Mutating a minibinder against a Chitinophaga DUF695 protein

The target, a DUF695 domain-containing protein from Chitinophaga: MKLFHIRLLPVLLLFQPAFGQQAPRNAQKYEVNTSLKATAPDATYPFLLVTDLTIPGCKPGAELAETQESIADAAGTQLRMLVTSVHAGAVLQECRRTDYYYVRDTADLRMVMETFYKDNFSEYQRSITIRPDPAWKMFLDTLLPAAR

The starting design, a 93-residue minibinder: MEEEEAREFERELKELNRRIDEILRNPPLSDELAREAYRIFSRYLRLVRDYIEEYLRGGLGPGYREAMREELRELFRLLDEFAERYQEAKRRR

Here is the predicted structure of the unmutated complex.
């Protein structure tokens, strides 16, 4: 939680309400599995799988995040049935949700996950990438700092 | 979503939750129980799609949405536990 403790108004009548500026509507929201901090980097999971899903024509609001989570939960379950893996976190930005997983191996994984989305969520824009990240740089340098 | 459809959707969710929980309470994960869990996962996927379609049609009433979401979250939790046990069983065979 970021707290703005100080509300000072005595001689600042010349300031525009820059303090009233909203975060950009495109502001990213981070959901991070901080429990992984104790064991990161974990060499048993040296590959980073990234799923990127966009819901075209989405309606802004809390329902969108819940819908994105439902799809991500389904995809994550499919992934865990295929390979030993851990969910490191997610980034939500408007109609877009990106999920980050560390996986033990990569055999046919992209193809199976692409087929999963094609079969079950074909109307959504998606991108699946897998790359080595044995030092867990994405988690340690990007996700975990954004959590705090 | 029509009222009758919503009741059937909720009934199916509760049925799937009950069945997967029963599978998890039978400690040796047999091939037959694993196949049943995969069939439950397939039905879960359809229910997720149906939930999303209702959202896109104009949203869900707050009470209806909350009840369905709670059942979907529970089903996900149980399926996630199944996936972990399935991977463990594969390593031990």
């Amino acid at each position: 939680m970021k707290l703005f403790h100080i509300r000072l108004l005595p001689v600042l009548l010349l300031f525009q309400p820059a303090f009233g500026q909203q975060a950009p509507r495109n502001a990213q929201k981070y959901e991070v599995n901080t429990s992984l901090k104790a064991t990161a980097p974990d060499a048993t999971y040296p590959f980073l799988l990234v799923t990127d899903l966009t819901i075209p024509g989405c309606k802004p609001g809390a329902e969108l995040a819940e819908t994105q989570e439902s799809i991500a939960d389904a995809a994550g379950t499919q992934l865990r049935m295929l390979v030993t893996s851990v969910h490191a976190g997610a980034v939500l930005q408007e109609c877009r949700r990106t999920d980050y997983y560390y996986v033990r191996d990569t055999a046919d994984l992209r193809m199976v996950m692409e087929t999963f989305y094609k079969d079950n969520f074909s109307e959504y824009q998606r991108s699946i990438t897998i790359r080595p990240d044995p030092a867990w740089k994405m988690f340690l340098d990007t996700l975990l700092p954004a959590a705090r | 979503m029509e009222e009758e459809e919503a009741r059937e959707f909720e009934r199916e969710l509760k049925e799937l939750n009950r069945r997967i929980d029963e599978i998890l309470r039978n400690p040796p994960l047999s091939d037959e129980l694993a196949r049943e869990a995969y069939r439950i996962f397939s039905r879960y996927l359809r229910l997720v799609r149906d939930y999303i379609e209702e959202y896109l049609r104009g949203g869900l009433g707050p009470g209806y949405r909350e009840a369905m979401r709670e059942e979907l979250r529970e089903l996900f939790r149980l399926l996630d536990e199944f996936a972990e046990r399935y991977q463990e069983a594969k390593r031990r065979r």

The binder's second and third helices lay against a mostly helical site. On the target, an acidic stretch (Glu63, Glu66, Glu69, Asp73) ran beside nonpolar side chains (Ile71, Ala74, Met81, Phe116, Phe121), with Arg80 and Asn120 offering polar contacts. All structures and binding outcomes here were computed, and none was measured in an experiment. Each variant was made from the working design, the best so far, and compared with it.

1. F82Y added a hydroxyl to binder Phe82, which rested on the target's Met81. It was predicted to diminish binding. The tyrosine made no stable contact, and the binder moved, losing its hold on target Asp73 and Arg80. A polar tip probably suited this greasy spot poorly.

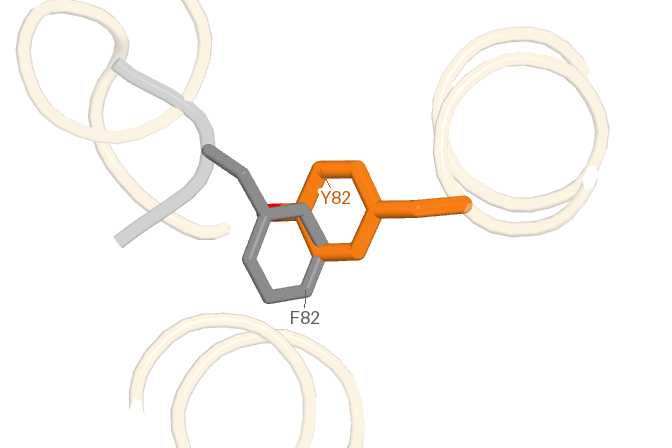
F82Y, with the old binder overlaid on the new pose and no target residue near enough to draw; close-ups show old side chains gray, new ones orange and target residues blue. Here and below, any dashes link polar atoms that lie close in one sampled model; only those that persist from model to model count as bonds in the text.

2. R49K+K90H altered binder Arg49, which hydrogen-bonded to target Asn120 and lay against it and Phe121, and Lys90, which grazed target Met81 and Leu82. Affinity was expected to fall sharply. Lys49 kept the packing without the hydrogen bond, His90 made no lasting contact, and the pose changed. Arginine's branched tip may have helped position the helix, but neither mutation was tested alone.

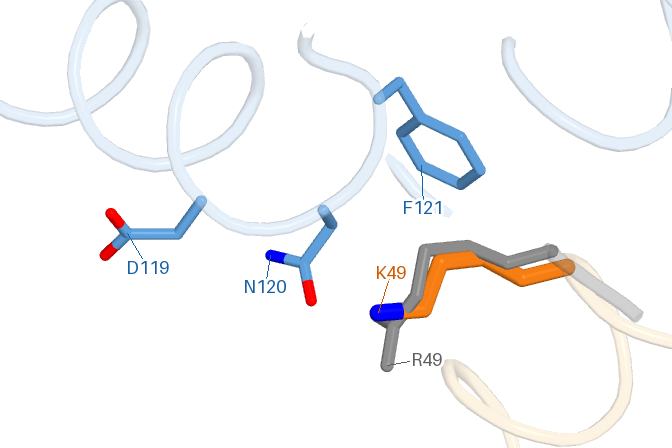
R49K beside target Asp119, Asn120 and Phe121.

3. Y86F removed the hydroxyl from binder Tyr86, which only brushed target Met81. The model predicted greatly diminished binding. Phenylalanine brushed Met81 just as lightly, so the contacts did not explain the drop.

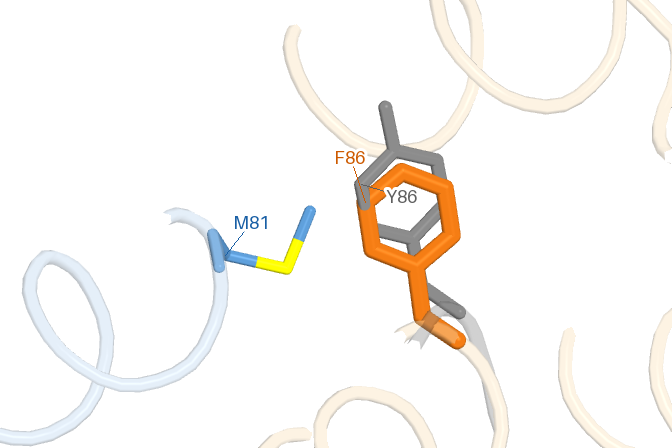
Y86F beside target Met81.

4. Y38K+R91Q replaced binder Tyr38, which packed against target Met81, and Arg91, which skimmed target Thr84 and Arg104. The pair was expected to reduce affinity. Neither new residue held a contact, and the binder slid to another pose. Losing aromatic cover over the methionine was a plausible cause, though the two effects were not separated.

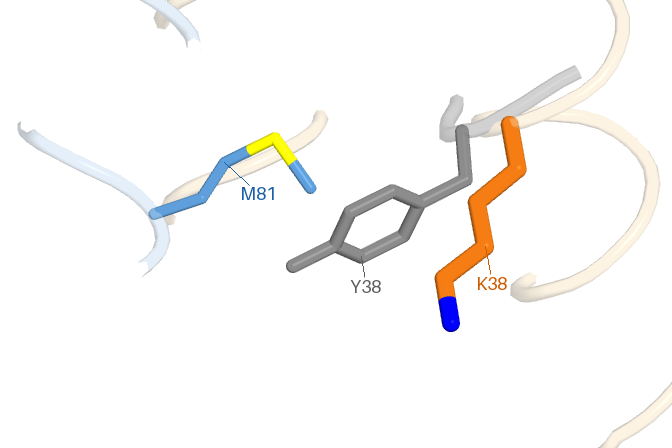
Y38K beside target Met81.

5. Y44L exchanged the ring of binder Tyr44, which sat on target Ala74, for a shorter side chain. Predicted binding stayed about level, and the mutation was not kept. Leucine lost the contact, but binder Phe76 reached Ala74 and Phe41 reached target Phe116, perhaps compensating.

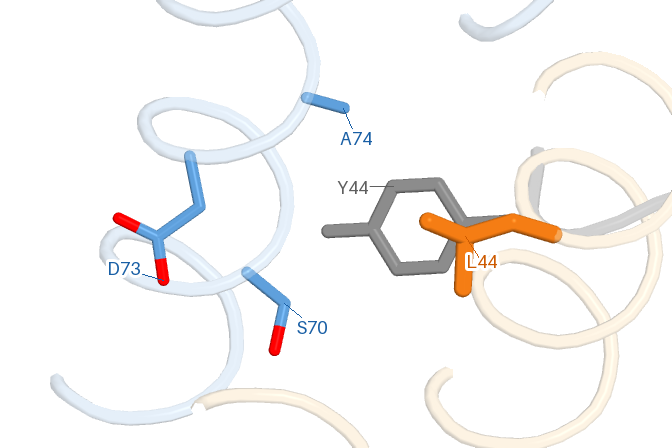
Y44L among target Ser70, Asp73 and Ala74.

6. R91I made binder Arg91 nonpolar where it lightly touched target Thr84 and Arg104. Expected affinity hardly moved, so arginine stayed. Isoleucine did pack against Arg104, but this peripheral contact apparently counted for little.

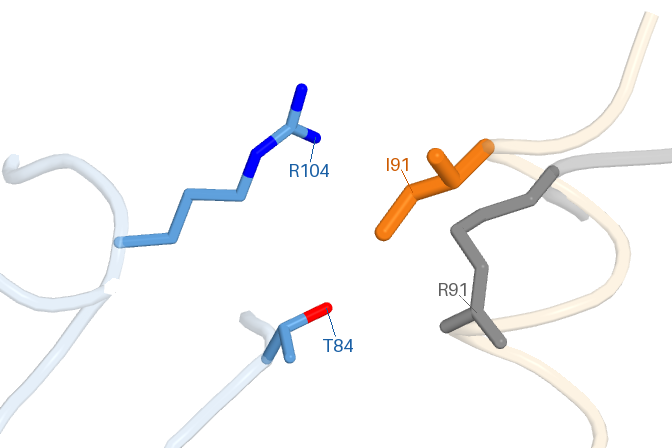
R91I near target Thr84 and Arg104.

7. R69Y put a ring in place of binder Arg69, which formed a salt bridge with target Glu69. This was predicted to boost binding, and the variant became the working design. Tyrosine lay against target Glu66 and hydrogen-bonded to Glu69, while binder Phe41, Leu45 and Ile52 gained contacts with target Phe116, Ala74 and Phe121, respectively. A ring covering glutamate's carbon chain may have seated the helices better than an exposed charge pair did.

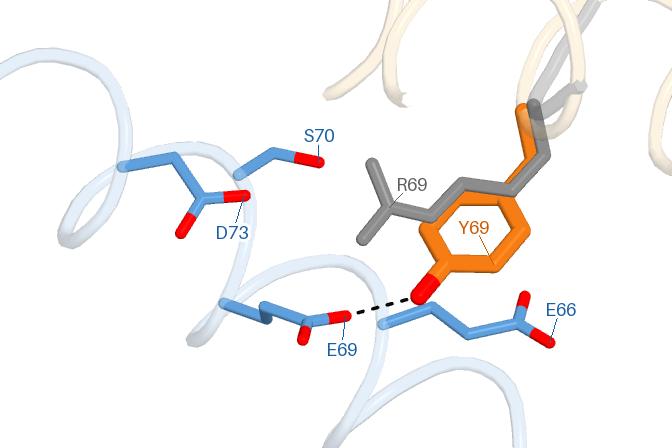
R69Y with target Glu66, Glu69, Ser70 and Asp73.

8. F76S shrank binder Phe76, which leaned on target Asp73. No real change in binding was predicted, and the variant was set aside. Serine still touched Asp73, suggesting that a large ring was unnecessary there, although binder Leu45 lost target Ala74.

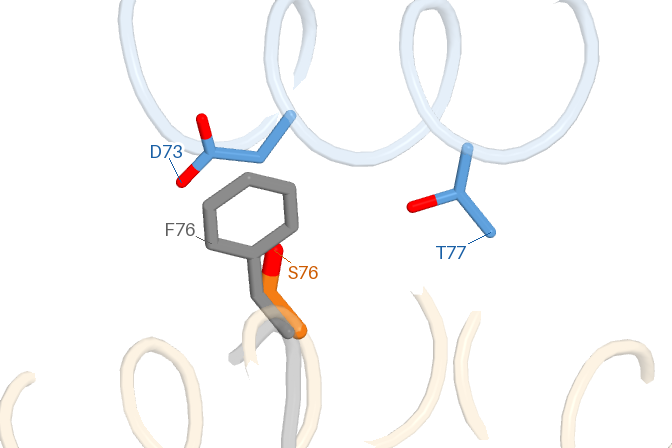
F76S near target Asp73 and Thr77.

9. Y69F+R73K changed binder Tyr69, which contacted target Glu66 and Glu69, and Arg73, which had no steady partner. Affinity was expected to remain similar, and neither mutation was adopted. Phe69 kept the packing on Glu66 without the hydrogen bond, and Lys73 formed salt bridges with target Glu69 and Asp73. The added charge pairs brought no net gain, possibly because water competed for them.

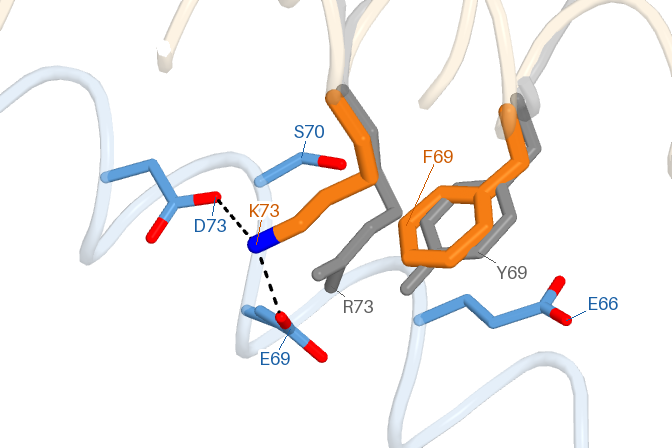
Y69F+R73K facing target Glu66, Glu69, Ser70 and Asp73.

10. Y55H+F82L altered two binder aromatics. Tyr55 hydrogen-bonded to the backbone of target Lys59 and packed against Lys59, Glu63, Leu64 and Thr67, while Phe82 covered target Met81. Together the mutations were predicted to diminish binding. His55 touched only target Glu63 and Glu66, hydrogen-bonding to the latter, and Leu82 lost Met81. Either smaller side chain could have been responsible, since both gave up packing.

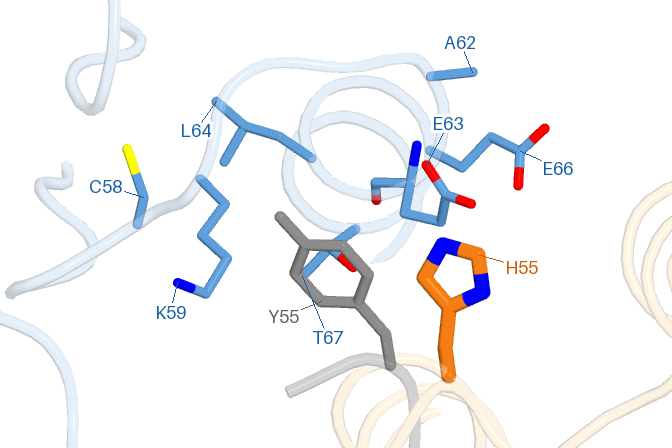
Y55H with target Cys58, Lys59, Ala62, Glu63, Leu64, Glu66 and Thr67.

11. Y69F alone removed the hydroxyl through which binder Tyr69 bonded to target Glu69. It left predicted binding essentially unchanged, and tyrosine remained. Phenylalanine lay against both target Glu66 and Glu69, implying that the ring mattered more than the hydrogen bond.

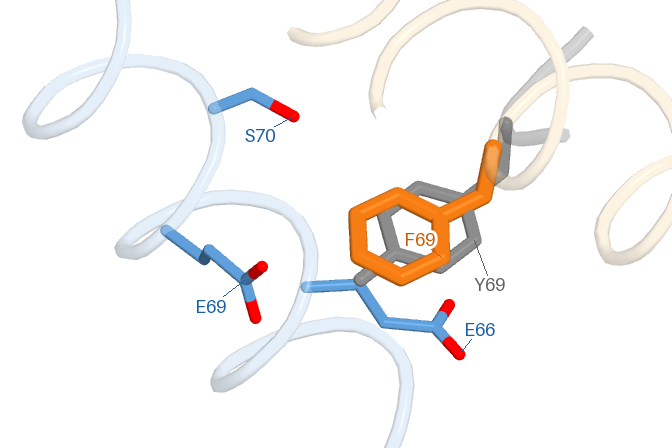
Y69F beside target Glu66, Glu69 and Ser70.

12. I52V+Y69F shortened binder Ile52, nestled among target Thr67, Ile71 and Phe121, and again removed the Tyr69 hydroxyl that bonded to target Glu69. The combination was expected to enhance affinity, and both mutations entered the working design. Val52 kept Thr67 and Ile71 and traded Phe121 for target Tyr124. Binder Leu56 also reached Tyr124, and Tyr51 met target Ser70. Because Y69F alone had been neutral, the gain probably came from valine, whose smaller nonpolar side chain may have let the helix settle closer.

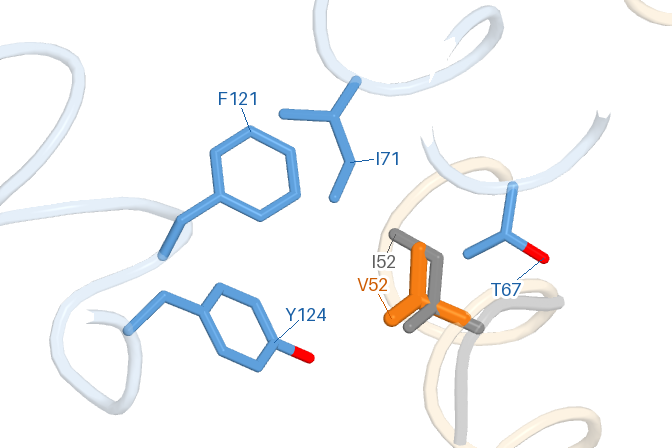
I52V among target Thr67, Ile71, Phe121 and Tyr124.

13. L79I+E84Q changed binder Leu79, in slight contact with target Thr77 and Met81, and Glu84, which by then only grazed target Arg80. Diminished binding was predicted. Ile79 packed against Thr77 and Gln84 still grazed Arg80, but the binder lost packing on target Ala74 and Ser70. Isoleucine's branching near the helix backbone or the missing negative charge might have been the cause.

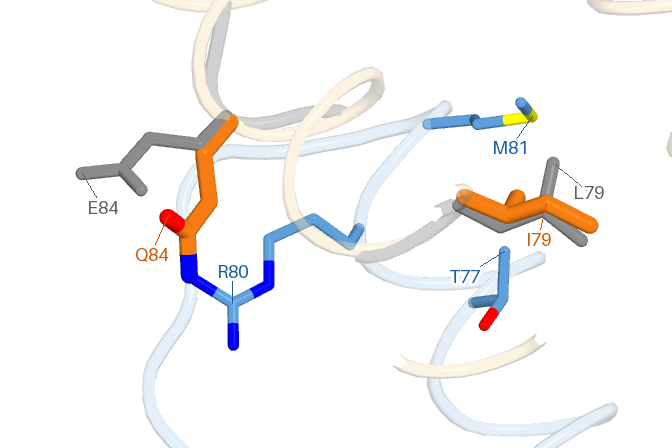
L79I+E84Q near target Thr77, Arg80 and Met81.

14. V52T swapped a methyl for a hydroxyl on binder Val52, which touched target Thr67, Ile71 and Tyr124. A large reduction in affinity was expected. Threonine kept the first two contacts and hydrogen-bonded to Tyr124, yet the binder shifted, and its Arg49 lost both the bond to target Asn120 and the packing on Phe121. As threonine and valine are nearly the same size, polarity in this hydrophobic pocket was the likely problem.

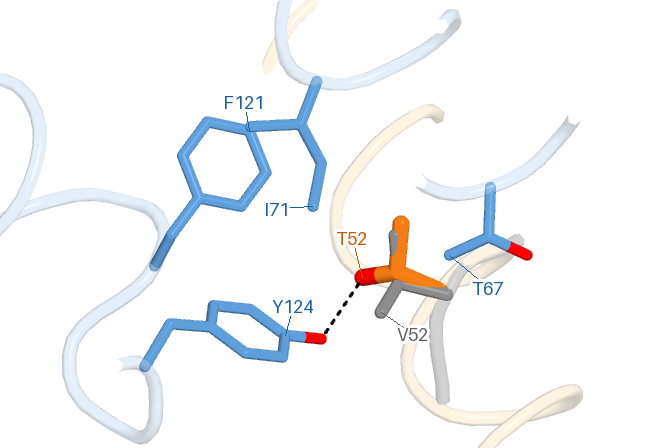
V52T among target Thr67, Ile71, Phe121 and Tyr124.

15. L45V trimmed binder Leu45, which spanned target Ala74 and Phe116. The prediction was for much the same binding, so leucine was retained. Valine contacted target Phe116, Asn120 and Phe121, while binder Arg49 lost its hydrogen bond to Asn120. The gains and losses may have balanced.

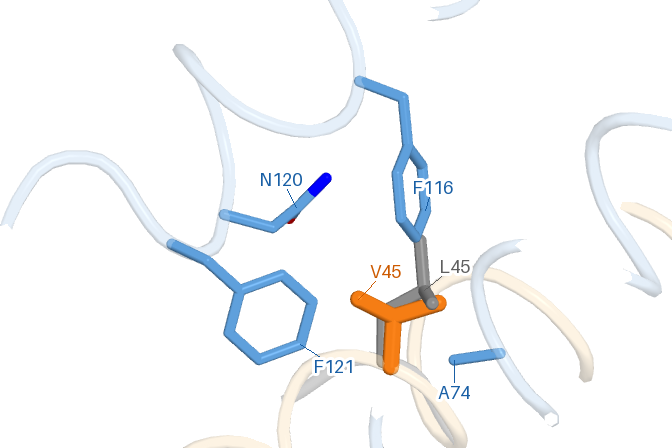
L45V with target Ala74, Phe116, Asn120 and Phe121.

16. F82Y was tried on the current working design, where binder Phe82 still rested on target Met81. It was again expected to reduce affinity. Tyrosine lost the contact and the pose moved, bringing binder Glu10 close to the like-charged target Glu66, as in variant 1. The repetition supported a preference for a purely nonpolar ring.

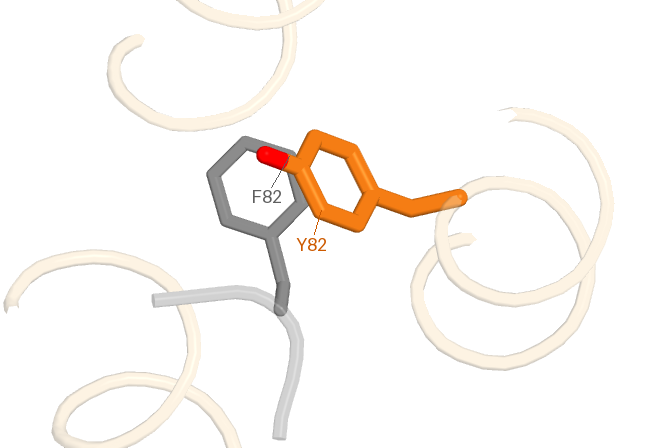
F82Y, with the old binder overlaid on the new pose and no target residue near enough to draw.

17. F41K+L56M replaced binder Phe41, which covered target Thr77, Gln78 and Met81, and Leu56, which touched target Tyr124. Binding was predicted to diminish severely. The model could not place this variant reliably, leaving its contacts unknown. Putting a charge into the packed interface was the likelier cause, though L56M could not be excluded.

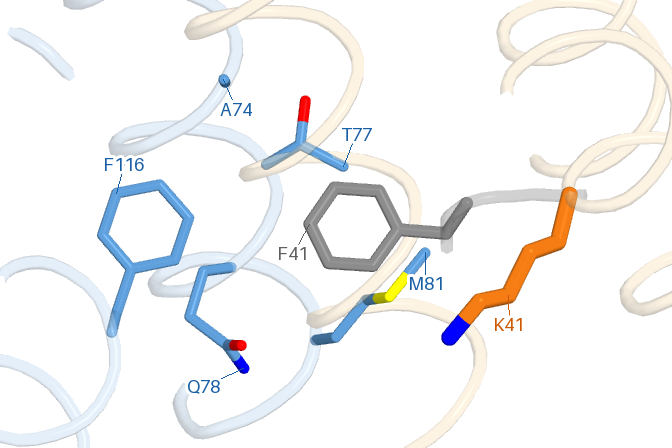
F41K overlaid on the earlier design's pose, with target Ala74, Thr77, Gln78, Met81 and Phe116.

18. E2S+E53D changed binder Glu2 and Glu53, neither of which had a regular target contact. Expected affinity was about the same, and both were left as glutamate. Ser2 touched nothing steadily, and Asp53 came near the like-charged target Glu123 without evident cost, probably because both lay outside the interface core.

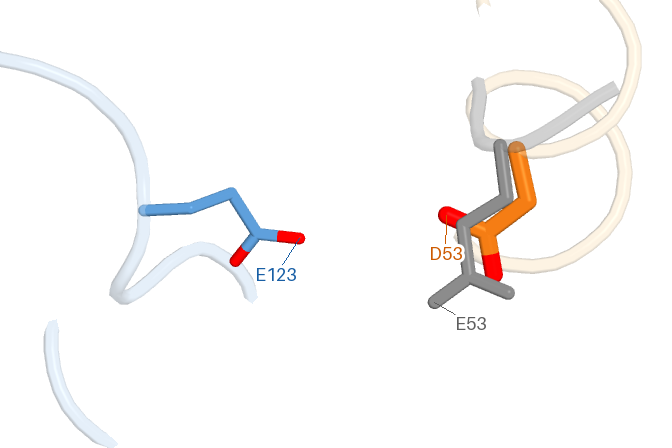
E53D near target Glu123.

The best design was variant 12, carrying I52V+R69F relative to the start. Its interface was modelled with confidence, and it was predicted to bind better than the starting design.

Its sequence: MEEEEAREFERELKELNRRIDEILRNPPLSDELAREAYRIFSRYLRLVRDYVEEYLRGGLGPGYREAMFEELRELFRLLDEFAERYQEAKRRR

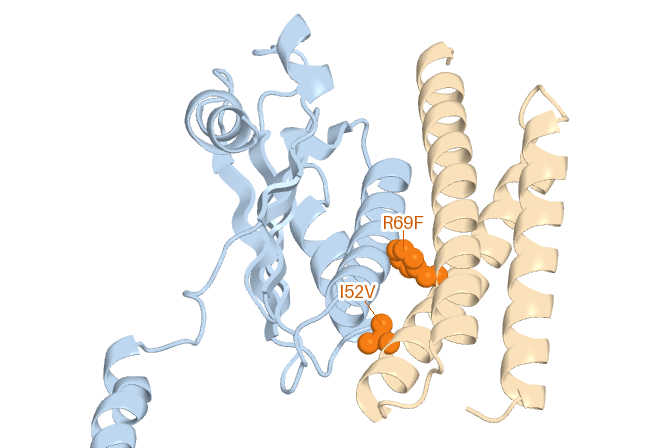
The whole final complex, with the target pale blue, the binder pale orange and side chains that differ from the start as orange spheres.

For this target, the predictions favored a small nonpolar side chain at binder position 52, against target Thr67, Ile71 and Tyr124, and an aromatic ring at 69, over target Glu66 and Glu69. Around target Met81, they favored keeping binder Phe82 and, despite its light contact, Tyr86. Paired mutations gave less certain support for binder Tyr38 and Phe41 on the same methionine, Arg49 at target Asn120, and Tyr55 by the target's Lys59 backbone. Binder positions 44, 45, 76 and 91 tolerated the substitutions tried. The changes to avoid were a hydroxyl at 52 or 82, loss of the one at 86, and probably a charge at 38 or 41. Extra salt bridges and hydrogen bonds did not reliably improve predicted binding, which seemed to depend more on well-fitted nonpolar packing.